# Reshaping a minibinder against LptC

A tyrosine on a strand of the target lies against histidine, glutamate and phenylalanine side chains from separate strands of a 63-residue minibinder. That target is the lipopolysaccharide export protein LptC from Alteromonadaceae. All structures and binding effects here come from computation, not experiment.

Target: MNLFGFNRLGLSISALFTLALLMYLPTWMKEEPTLARDKSLDALQPAYTAKNITTTLYDKDGALNHKVFARAMEHYDQLGFVLFQQPRYTLYSDNAKAPWEVTAVEGTLYNNELIQLENNVLIENQSQDDFVRTIQTAFIEINLNSKQMASDEPVEIRGLRYVINSNGFNANLRTQEYELIDHVQTIYSPSN

Starting binder: MTDKELFEKAKKAAKDGEPVLVFLNNDGLPTIPEYHSDGSLSVHELTEDSEFEPYDPKLRIIQ

The two are predicted to dock like this:
Amino acid sequence: MNLFGFNRLGLSISALFTLALLMYLPTWMKEEPTLARDKSLDALQPAYTAKNITTTLYDKDGALNHKVFARAMEHYDQLGFVLFQQPRYTLYSDNAKAPWEVTAVEGTLYNNELIQLENNVLIENQSQDDFVRTIQTAFIEINLNSKQMASDEPVEIRGLRYVINSNGFNANLRTQEYELIDHVQTIYSPSN
Amino acid sequence: MTDKELFEKAKKAAKDGEPVLVFLNNDGLPTIPEYHSDGSLSVHELTEDSEFEPYDPKLRIIQ
């Protein structure tokens, strides 16, 4: 018996049970039916939290802007920020090029636009044709729309045949323009 | 469902004031769209290891 004669009656009973659960889910999931809650304290609570989640952002024209994976995420929509634990950002600056990957121990996203990443920041270019391959630093701030990034911390910029150390830098991932604030050294490696 | 189809459905639902719906992406994974006031769209992809916990009942996901 497909559920012991339930092939036809079982489908009807399952549908009624599913419908009953759906009718109770809104009631069971609602915490407060009244509109008299104190709204001033709701802003201090995250709108949602998540673990092991991947979020993709599409801009207003529907184009892929970035992806982020995080081990933990807290979204404070009324306060305008998101907290991340162990974020991994995939940044898209050109539809024809491979993206950049950015990882850190923690991050704070302001207004879906400005991401501050700190502790063991690693930026990896997924394209093999570009001048810069990796960037390592303790802190970076990235504007996700303009692809402008900056740090005042020591930075290591590594390409195929060179390593640059600087105390701070500014860069744009779209234009591939880099500015060293306090250049320390450049080491050329012909075999690398 | 393609990302373009998901974007248009989420945008239409937001304009119509419909509840947020769960969609399957091209890999068969459930996704939760979040349409923003600036016209952008966030899509949260759920795997078996994922947790997603809405706090405000107005943001509840209808399954």

The tyrosine is target Tyr48. Binder strands 3 and 4 pair with the target's backbone between Thr49 and Tyr58, and helix 1 rests on target Tyr58. Each step mutates the template, the best design so far, which is initially the starting binder. Headings name binder residues.

## Step 1: Asp38 to Val, Ser40 to Asn

Do these mutations weaken or strengthen the binder's grip?

Prediction: They weaken it greatly.

In the template, loop residue Asp38 grazes target Lys60, and Ser40 in strand 3 sits against target Asp59. The variant has no reliable pose, so its contacts are unknown. Valine may upset a turn that suits aspartate, or asparagine may crowd its neighbors.

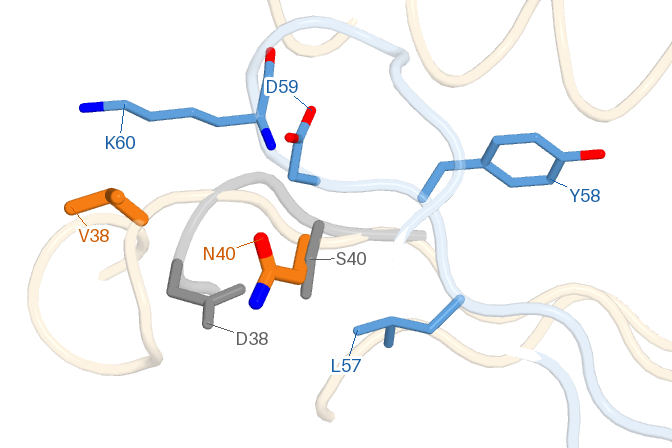
Ser40 to Asn and Asp38 to Val near target Asp59 and Lys60, with old side chains gray, new ones orange and target residues blue. Each close-up shows one of several predicted models, with close polar atoms joined by dashes; only those that persist from model to model count as bonds in the text.

## Step 2: Glu45 to Gln, Glu51 to Trp, Tyr55 to Ser

Relative to the template, would this trio raise or lower binding?

Prediction: Lower it, most likely.

Strand positions 45 and 51 keep their backbone hydrogen bonds to target Thr54 and Lys51, although tryptophan removes a negative charge beside that lysine. In the loop, Ser55 hydrogen-bonds to the backbone of target Pro46 and Ala47 but gives up tyrosine's packing against Gln45 and Ala47. Either loss could contribute.

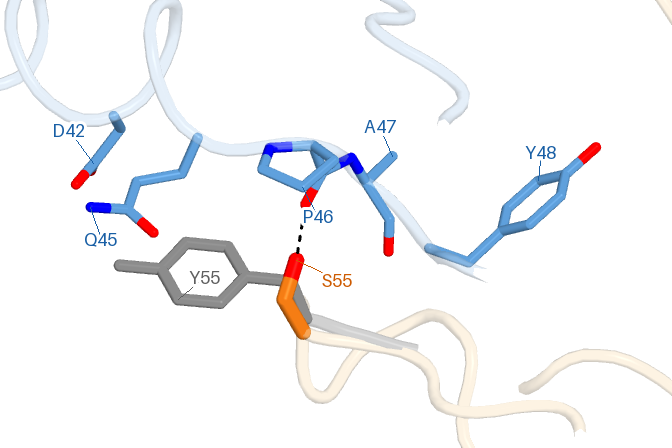
Tyr55 to Ser beside target Gln45, Pro46 and Ala47.

## Step 3: Leu41 to Tyr, Ser50 to Ile, Phe52 to His

Is binding preserved, improved or reduced after these mutations?

Prediction: Sharply reduced.

Leu41 pairs with the backbone of target Tyr58, Ser50 hydrogen-bonds to that of target Asn52, and Phe52 leans on target Tyr48. Isoleucine removes a hydroxyl and histidine makes a hydrophobic contact more polar, but with no dependable pose the cause stays open.

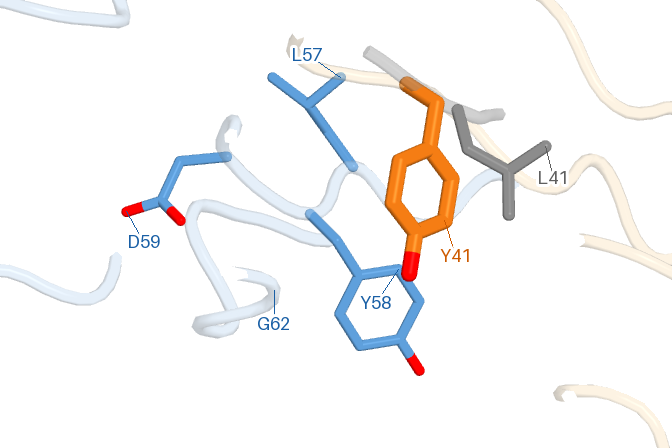
Leu41 to Tyr near target Leu57, Tyr58 and Asp59.

## Step 4: Gly39 to Asn, Ser40 to Ala, Tyr55 to Glu

Would these mutations compromise the binder's hold?

Prediction: Yes, they likely would.

Positions 39 and 40 in strand 3 meet the target's Asp59–Lys60 loop much as before. Glu55 keeps its contacts with target Ala47, but leaves Gln45 and brings a negative charge close to target Asp42. Repulsion is a plausible explanation.

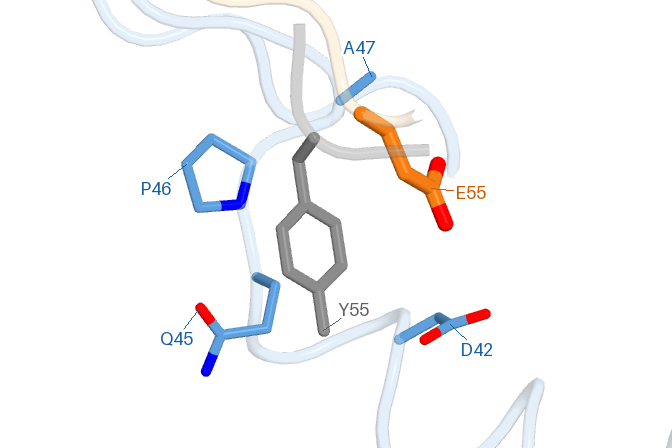
Tyr55 to Glu near target Asp42, Gln45 and Ala47.

## Step 5: Phe7 to Pro, Glu34 to Leu, Leu41 to Phe

Does this combination loosen or tighten the grip?

Prediction: It loosens it.

Proline, a poor fit within a helix, loses Phe7's packing on target Tyr58 and Gly62. The pose moves, and binder Asp3 also leaves Tyr58. In strand 2, Leu34 touches target Tyr48 but cannot hydrogen-bond to it as glutamate does. New contacts, Phe41 with target Tyr58 and binder His44 with target Met73, apparently do not compensate.

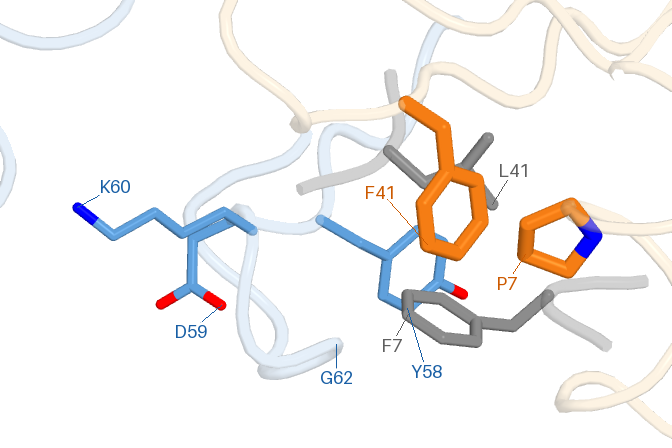
Leu41 to Phe and Phe7 to Pro around target Tyr58 and Gly62.

## Step 6: Thr31 to Val, Pro57 to Ala

Should this pair raise or lower binding?

Prediction: Neither; binding likely stays about the same.

Neither position 31 in strand 2 nor loop position 57 has a lasting target contact, before or after. The template is still the starting binder.

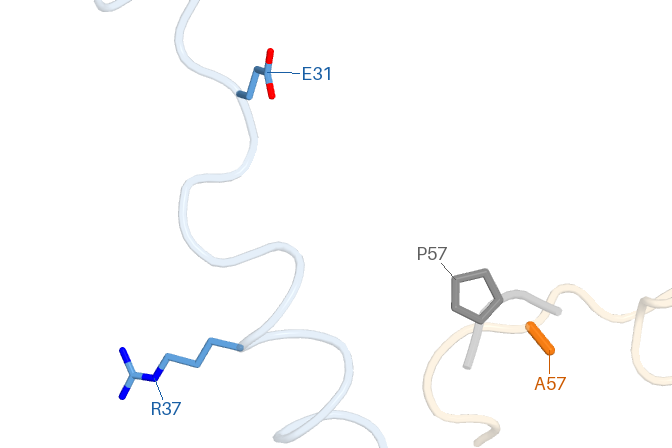
Pro57 to Ala, with target Glu31 and Arg37.

## Step 7: Leu41 to Val, Val43 to His

With these strand 3 mutations, is binding preserved, improved or reduced?

Prediction: Reduced.

The backbone bonds to target Tyr58 and Thr56 survive, and His43 touches Tyr58 as valine does. However, the binder shifts, and its Asp3 and Phe7 come away from that ring. The larger, more polar histidine may leave helix 1 too little room.

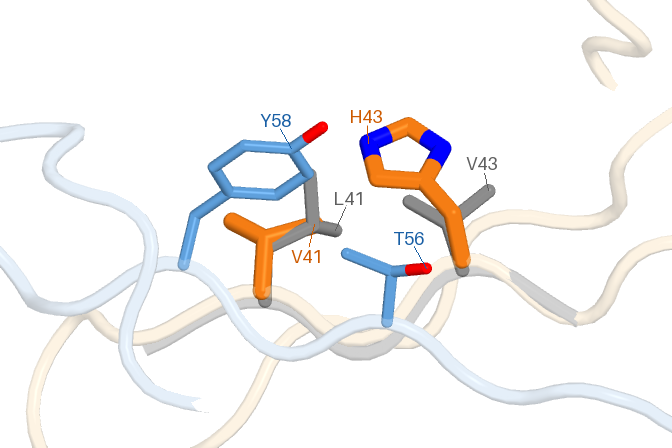
Val43 to His and Leu41 to Val beside target Thr56 and Tyr58.

## Step 8: Phe52 to Tyr, Glu53 to Tyr

Would these strand 4 tyrosines put the hold at risk?

Prediction: Unlikely; it probably stays much the same.

Although the pose shifts, Tyr52 preserves an aromatic contact with target Tyr48. Position 53 still bonds to target Thr49 through its backbone, which tyrosine supplies as well as glutamate. The template is unchanged.

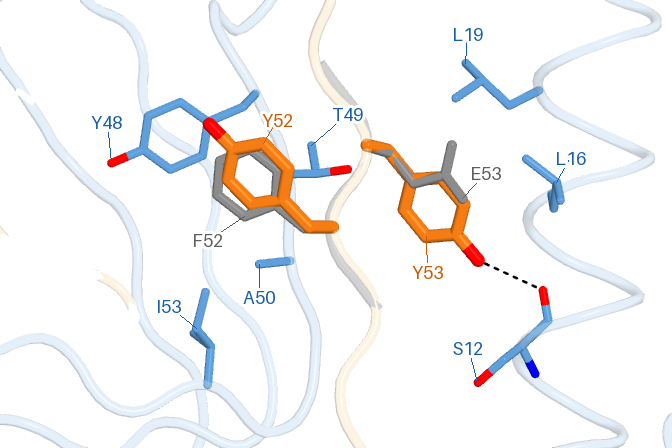
Phe52 to Tyr and Glu53 to Tyr near target Tyr48 and Thr49, with the old binder overlaid on the new pose.

## Step 9: Asp3 to Glu, Tyr55 to Ile

Is the grip weaker or stronger with these mutations?

Prediction: Neither; it is essentially unchanged.

Glu3 repeats aspartate's hydrogen bond and packing with target Tyr58. Ile55 keeps the backbone bond to target Ala47 while its packing moves from Gln45 and Ala47 to Pro46. Binder Asp56 and Leu59 gain contacts with target Ala47 and Tyr48, respectively, without evident benefit, so the template stays.

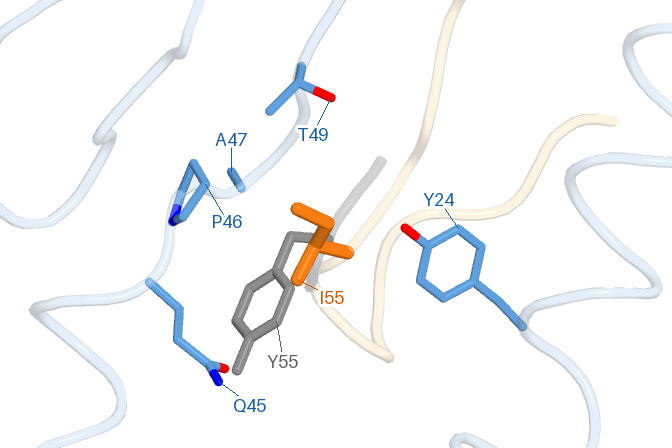
Tyr55 to Ile near target Pro46 and Ala47, with the old binder overlaid on the new pose.

## Step 10: Val20 to Leu, Ser50 to Thr, Pro57 to Ala

Would binding be expected to rise or fall with this set?

Prediction: Rise, most likely.

Thr50 retains serine's hydrogen bond to the backbone of target Asn52 and, with an extra methyl group, reaches target Ile53, which binder Leu46 now leaves. Binder His36 and Glu45 settle against target Asn112 and Thr54. Positions 20 and 57 still make no stable contact, so threonine is the likeliest contributor, though it is not tested alone. All three mutations enter the template.

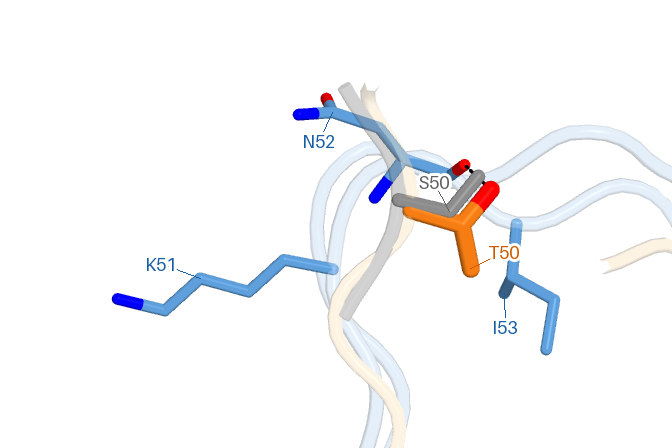
Ser50 to Thr beside target Lys51, Asn52 and Ile53.

## Step 11: Asp3 to Leu, Glu34 to His, Asp56 to Ile

Do these mutations preserve, improve or reduce binding?

Prediction: They improve it.

Leu3 trades a hydrogen bond to target Tyr58 for hydrophobic packing across Tyr58 and Gly62. His34 keeps the hydrogen bond to target Tyr48 and adds contact with His75; it also removes a negative charge near target Asp77, which may help. Position 56 remains out of steady contact. Binder Leu20, His44 and Tyr55 gain target Tyr48, Met73 and Pro46, respectively, while binder Phe52 loses target Ile53. This variant becomes the template.

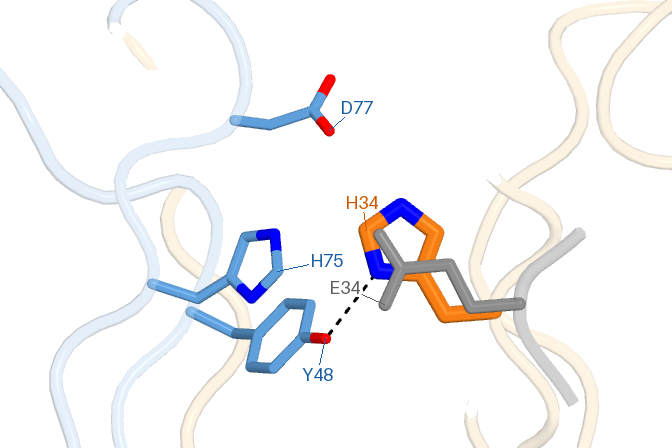
Glu34 to His among target Tyr48, His75 and Asp77.

## Step 12: Leu20 to Phe, Ser42 to Ala, Glu51 to Arg

Is this set likely to compromise the hold?

Prediction: Yes, severely.

Phe20 in strand 1 loses leucine's contact with target Tyr48, while position 42 still only brushes the target's strand. Arg51 keeps its backbone bond to target Lys51 but stops packing there, plausibly because like charges repel. As the pose shifts, binder Leu41 gains target Tyr58, but Phe7 leaves it, and both Leu3 and Phe7 leave target Gly62.

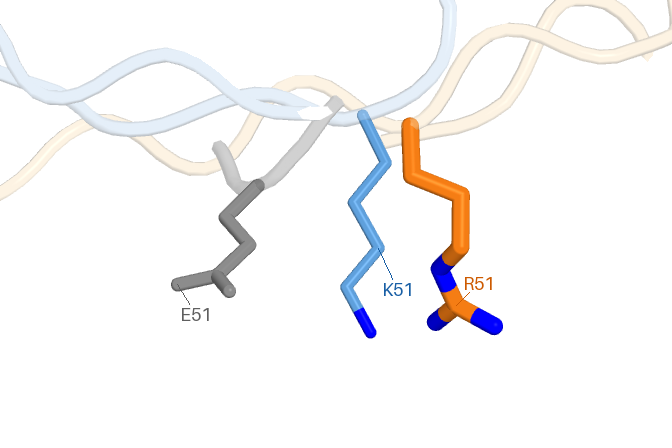
Glu51 to Arg beside target Lys51, with the old binder overlaid on the new pose.

## Step 13: His34 to Val, Val43 to Leu

Do these mutations strengthen or weaken the grip?

Prediction: They weaken it.

Val34 still touches target Tyr48 but forfeits both the hydrogen bond to it and the contact with target His75. Leu43 reproduces valine's contacts with target Thr56 and Tyr58. As in step 5, the evidence suggests that position 34 benefits from a side chain able to hydrogen-bond.

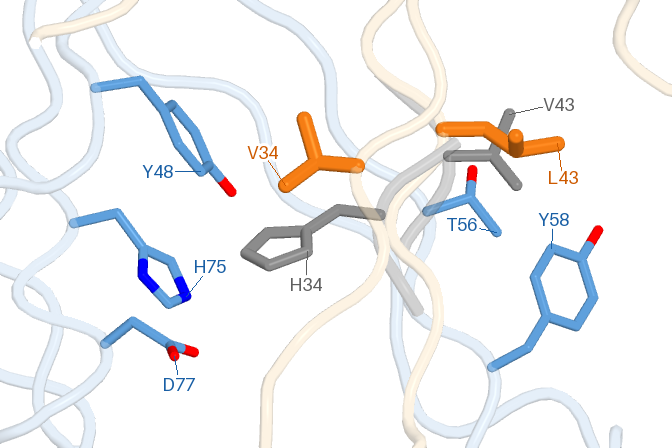
Val43 to Leu and His34 to Val, with target Tyr48, Thr56, Tyr58 and His75.

## Step 14: Asn25 to Asp, Tyr55 to Ile

Relative to the template, would this pair raise or lower binding?

Prediction: Raise it, most likely.

Loop position 25 has no persistent target contact either way. Ile55 keeps target Pro46 and Ala47 and exchanges Gln45 for Tyr48. Binder Ile56 now packs against target Gln45, and both Ile56 and Ala57 bond to the backbone of target Ala47. Isoleucine brings no gain in step 9, so any benefit may depend on these newer neighbors or on Asp25. Both mutations join the template.

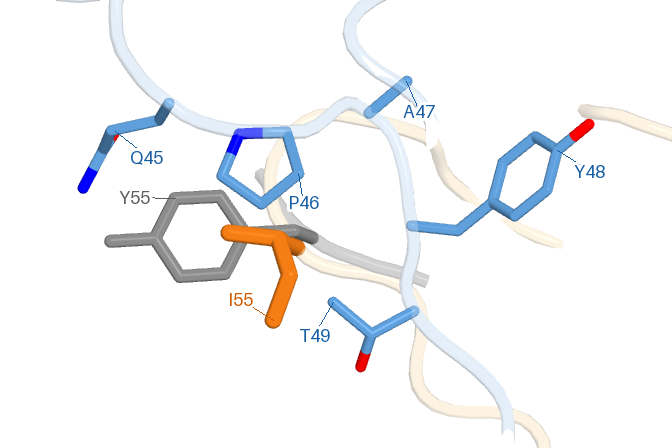
Tyr55 to Ile beside target Pro46, Ala47 and Tyr48.

## Step 15: Leu3 to Ile, His36 to Asp, Leu41 to Phe

Is binding preserved, improved or reduced by these mutations?

Prediction: Greatly reduced.

Ile3, branched closer to the backbone, loses leucine's contacts with target Tyr58 and Gly62. Asp36 in strand 2 keeps a hydrogen bond to target Asn112 but no longer packs there, and binder His34 loses its packing on target Asp77. Phe41 gains target Tyr58 and binder Ile56 gains target Asp42, apparently too little to offset the losses.

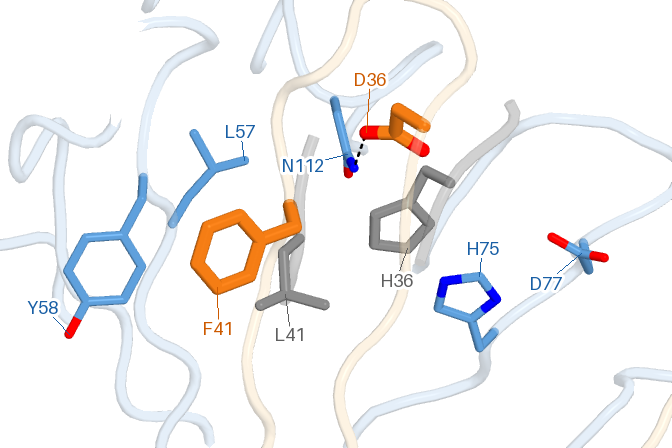
Leu41 to Phe and His36 to Asp, with target Tyr58, Asp77 and Asn112.

## Step 16: His34 to Glu, His44 to Tyr, Ile55 to Tyr

Would the hold suffer with these mutations?

Prediction: Yes, probably a great deal.

No credible pose emerges. In the template, His34 hydrogen-bonds to target Tyr48 and Asp77, and Ile55 packs on target Pro46 and Tyr48. His44 hydrogen-bonds to target Tyr48 and Thr55 while touching Ile53 and Met73. Since Glu34 and Tyr55 are both present in the starting binder, suspicion falls on Tyr44, which may be too large for this enclosed spot.

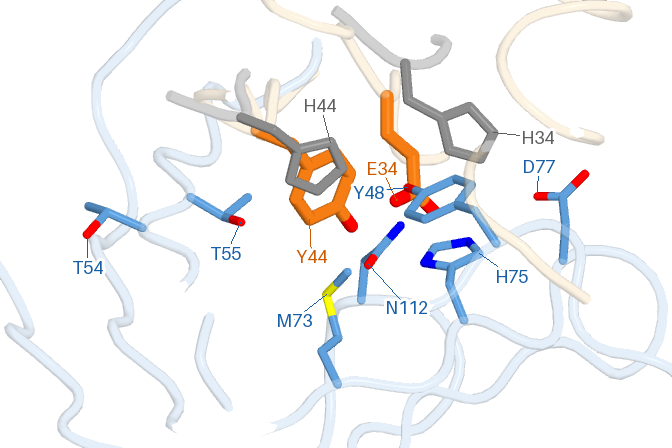
His44 to Tyr and His34 to Glu near target Tyr48, Thr55 and Asp77, with the variant overlaid on the template's pose.

## Step 17: Leu3 to Asp, Thr50 to Ser, Ile55 to Pro

Does the grip weaken or strengthen with this set?

Prediction: It weakens greatly.

Asp3 only skims target Tyr58, and Ser50 keeps its bond to target Asn52 but loses Ile53. Pro55 lacks a backbone NH, which may explain its lost pairing with target Ala47. It makes no steady contact at all, and binder Ile56 and Ala57 lose their bonds to Ala47 too. New packing by binder Leu46, Phe52 and Pro54 does not appear to make up for this.

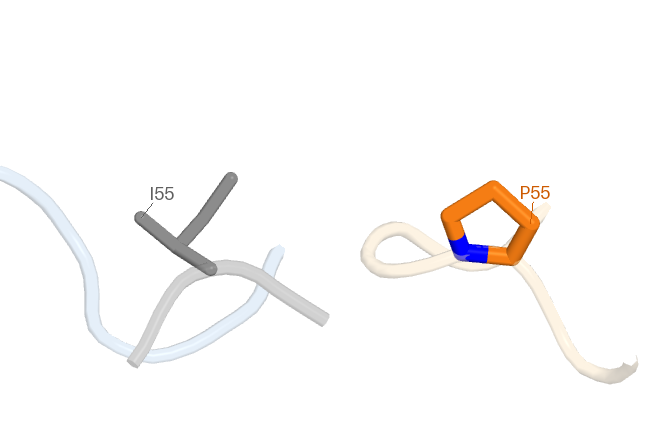
Ile55 to Pro, with the old binder overlaid on the new pose and no target residue close enough to draw.

## What this target wants from a binder

The best design is the template from step 14, with a confidently modelled interface and far better predicted binding than the start. It carries Asp3 to Leu, Val20 to Leu, Asn25 to Asp, Glu34 to His, Ser50 to Thr, Tyr55 to Ile, Asp56 to Ile and Pro57 to Ala.

Final binder: MTLKELFEKAKKAAKDGEPLLVFLDNDGLPTIPHYHSDGSLSVHELTEDTEFEPIIAKLRIIQ

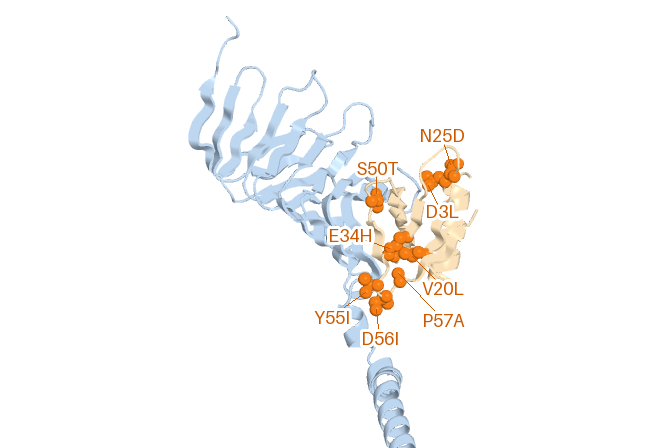
The final complex, with the target pale blue, the binder pale orange and side chains that differ from the start as orange spheres.

Because mutations come in groups, individual preferences are inferences. The predictions favor backbone pairing along the target from Pro46 to Tyr58, supplied by binder strands 3 and 4 and loop residues 55 to 57.

Around target Tyr48, they favor histidines at binder positions 34 and 44, which both pack and hydrogen-bond, together with Leu20, Ile55 and phenylalanine or tyrosine at 52. Target Tyr58 suits the hydrophobic binder residues Leu3, Phe7 and Val43. Binder Thr50 offers a hydroxyl to target Asn52 and packing to Ile53, while binder His36 and Glu51 complement target Asn112 and Lys51.

The predictions argue against proline at binder positions 7 and 55, purely hydrophobic residues at 34, extra bulk at 43 or 44, and like charges facing target Asp42 or Lys51.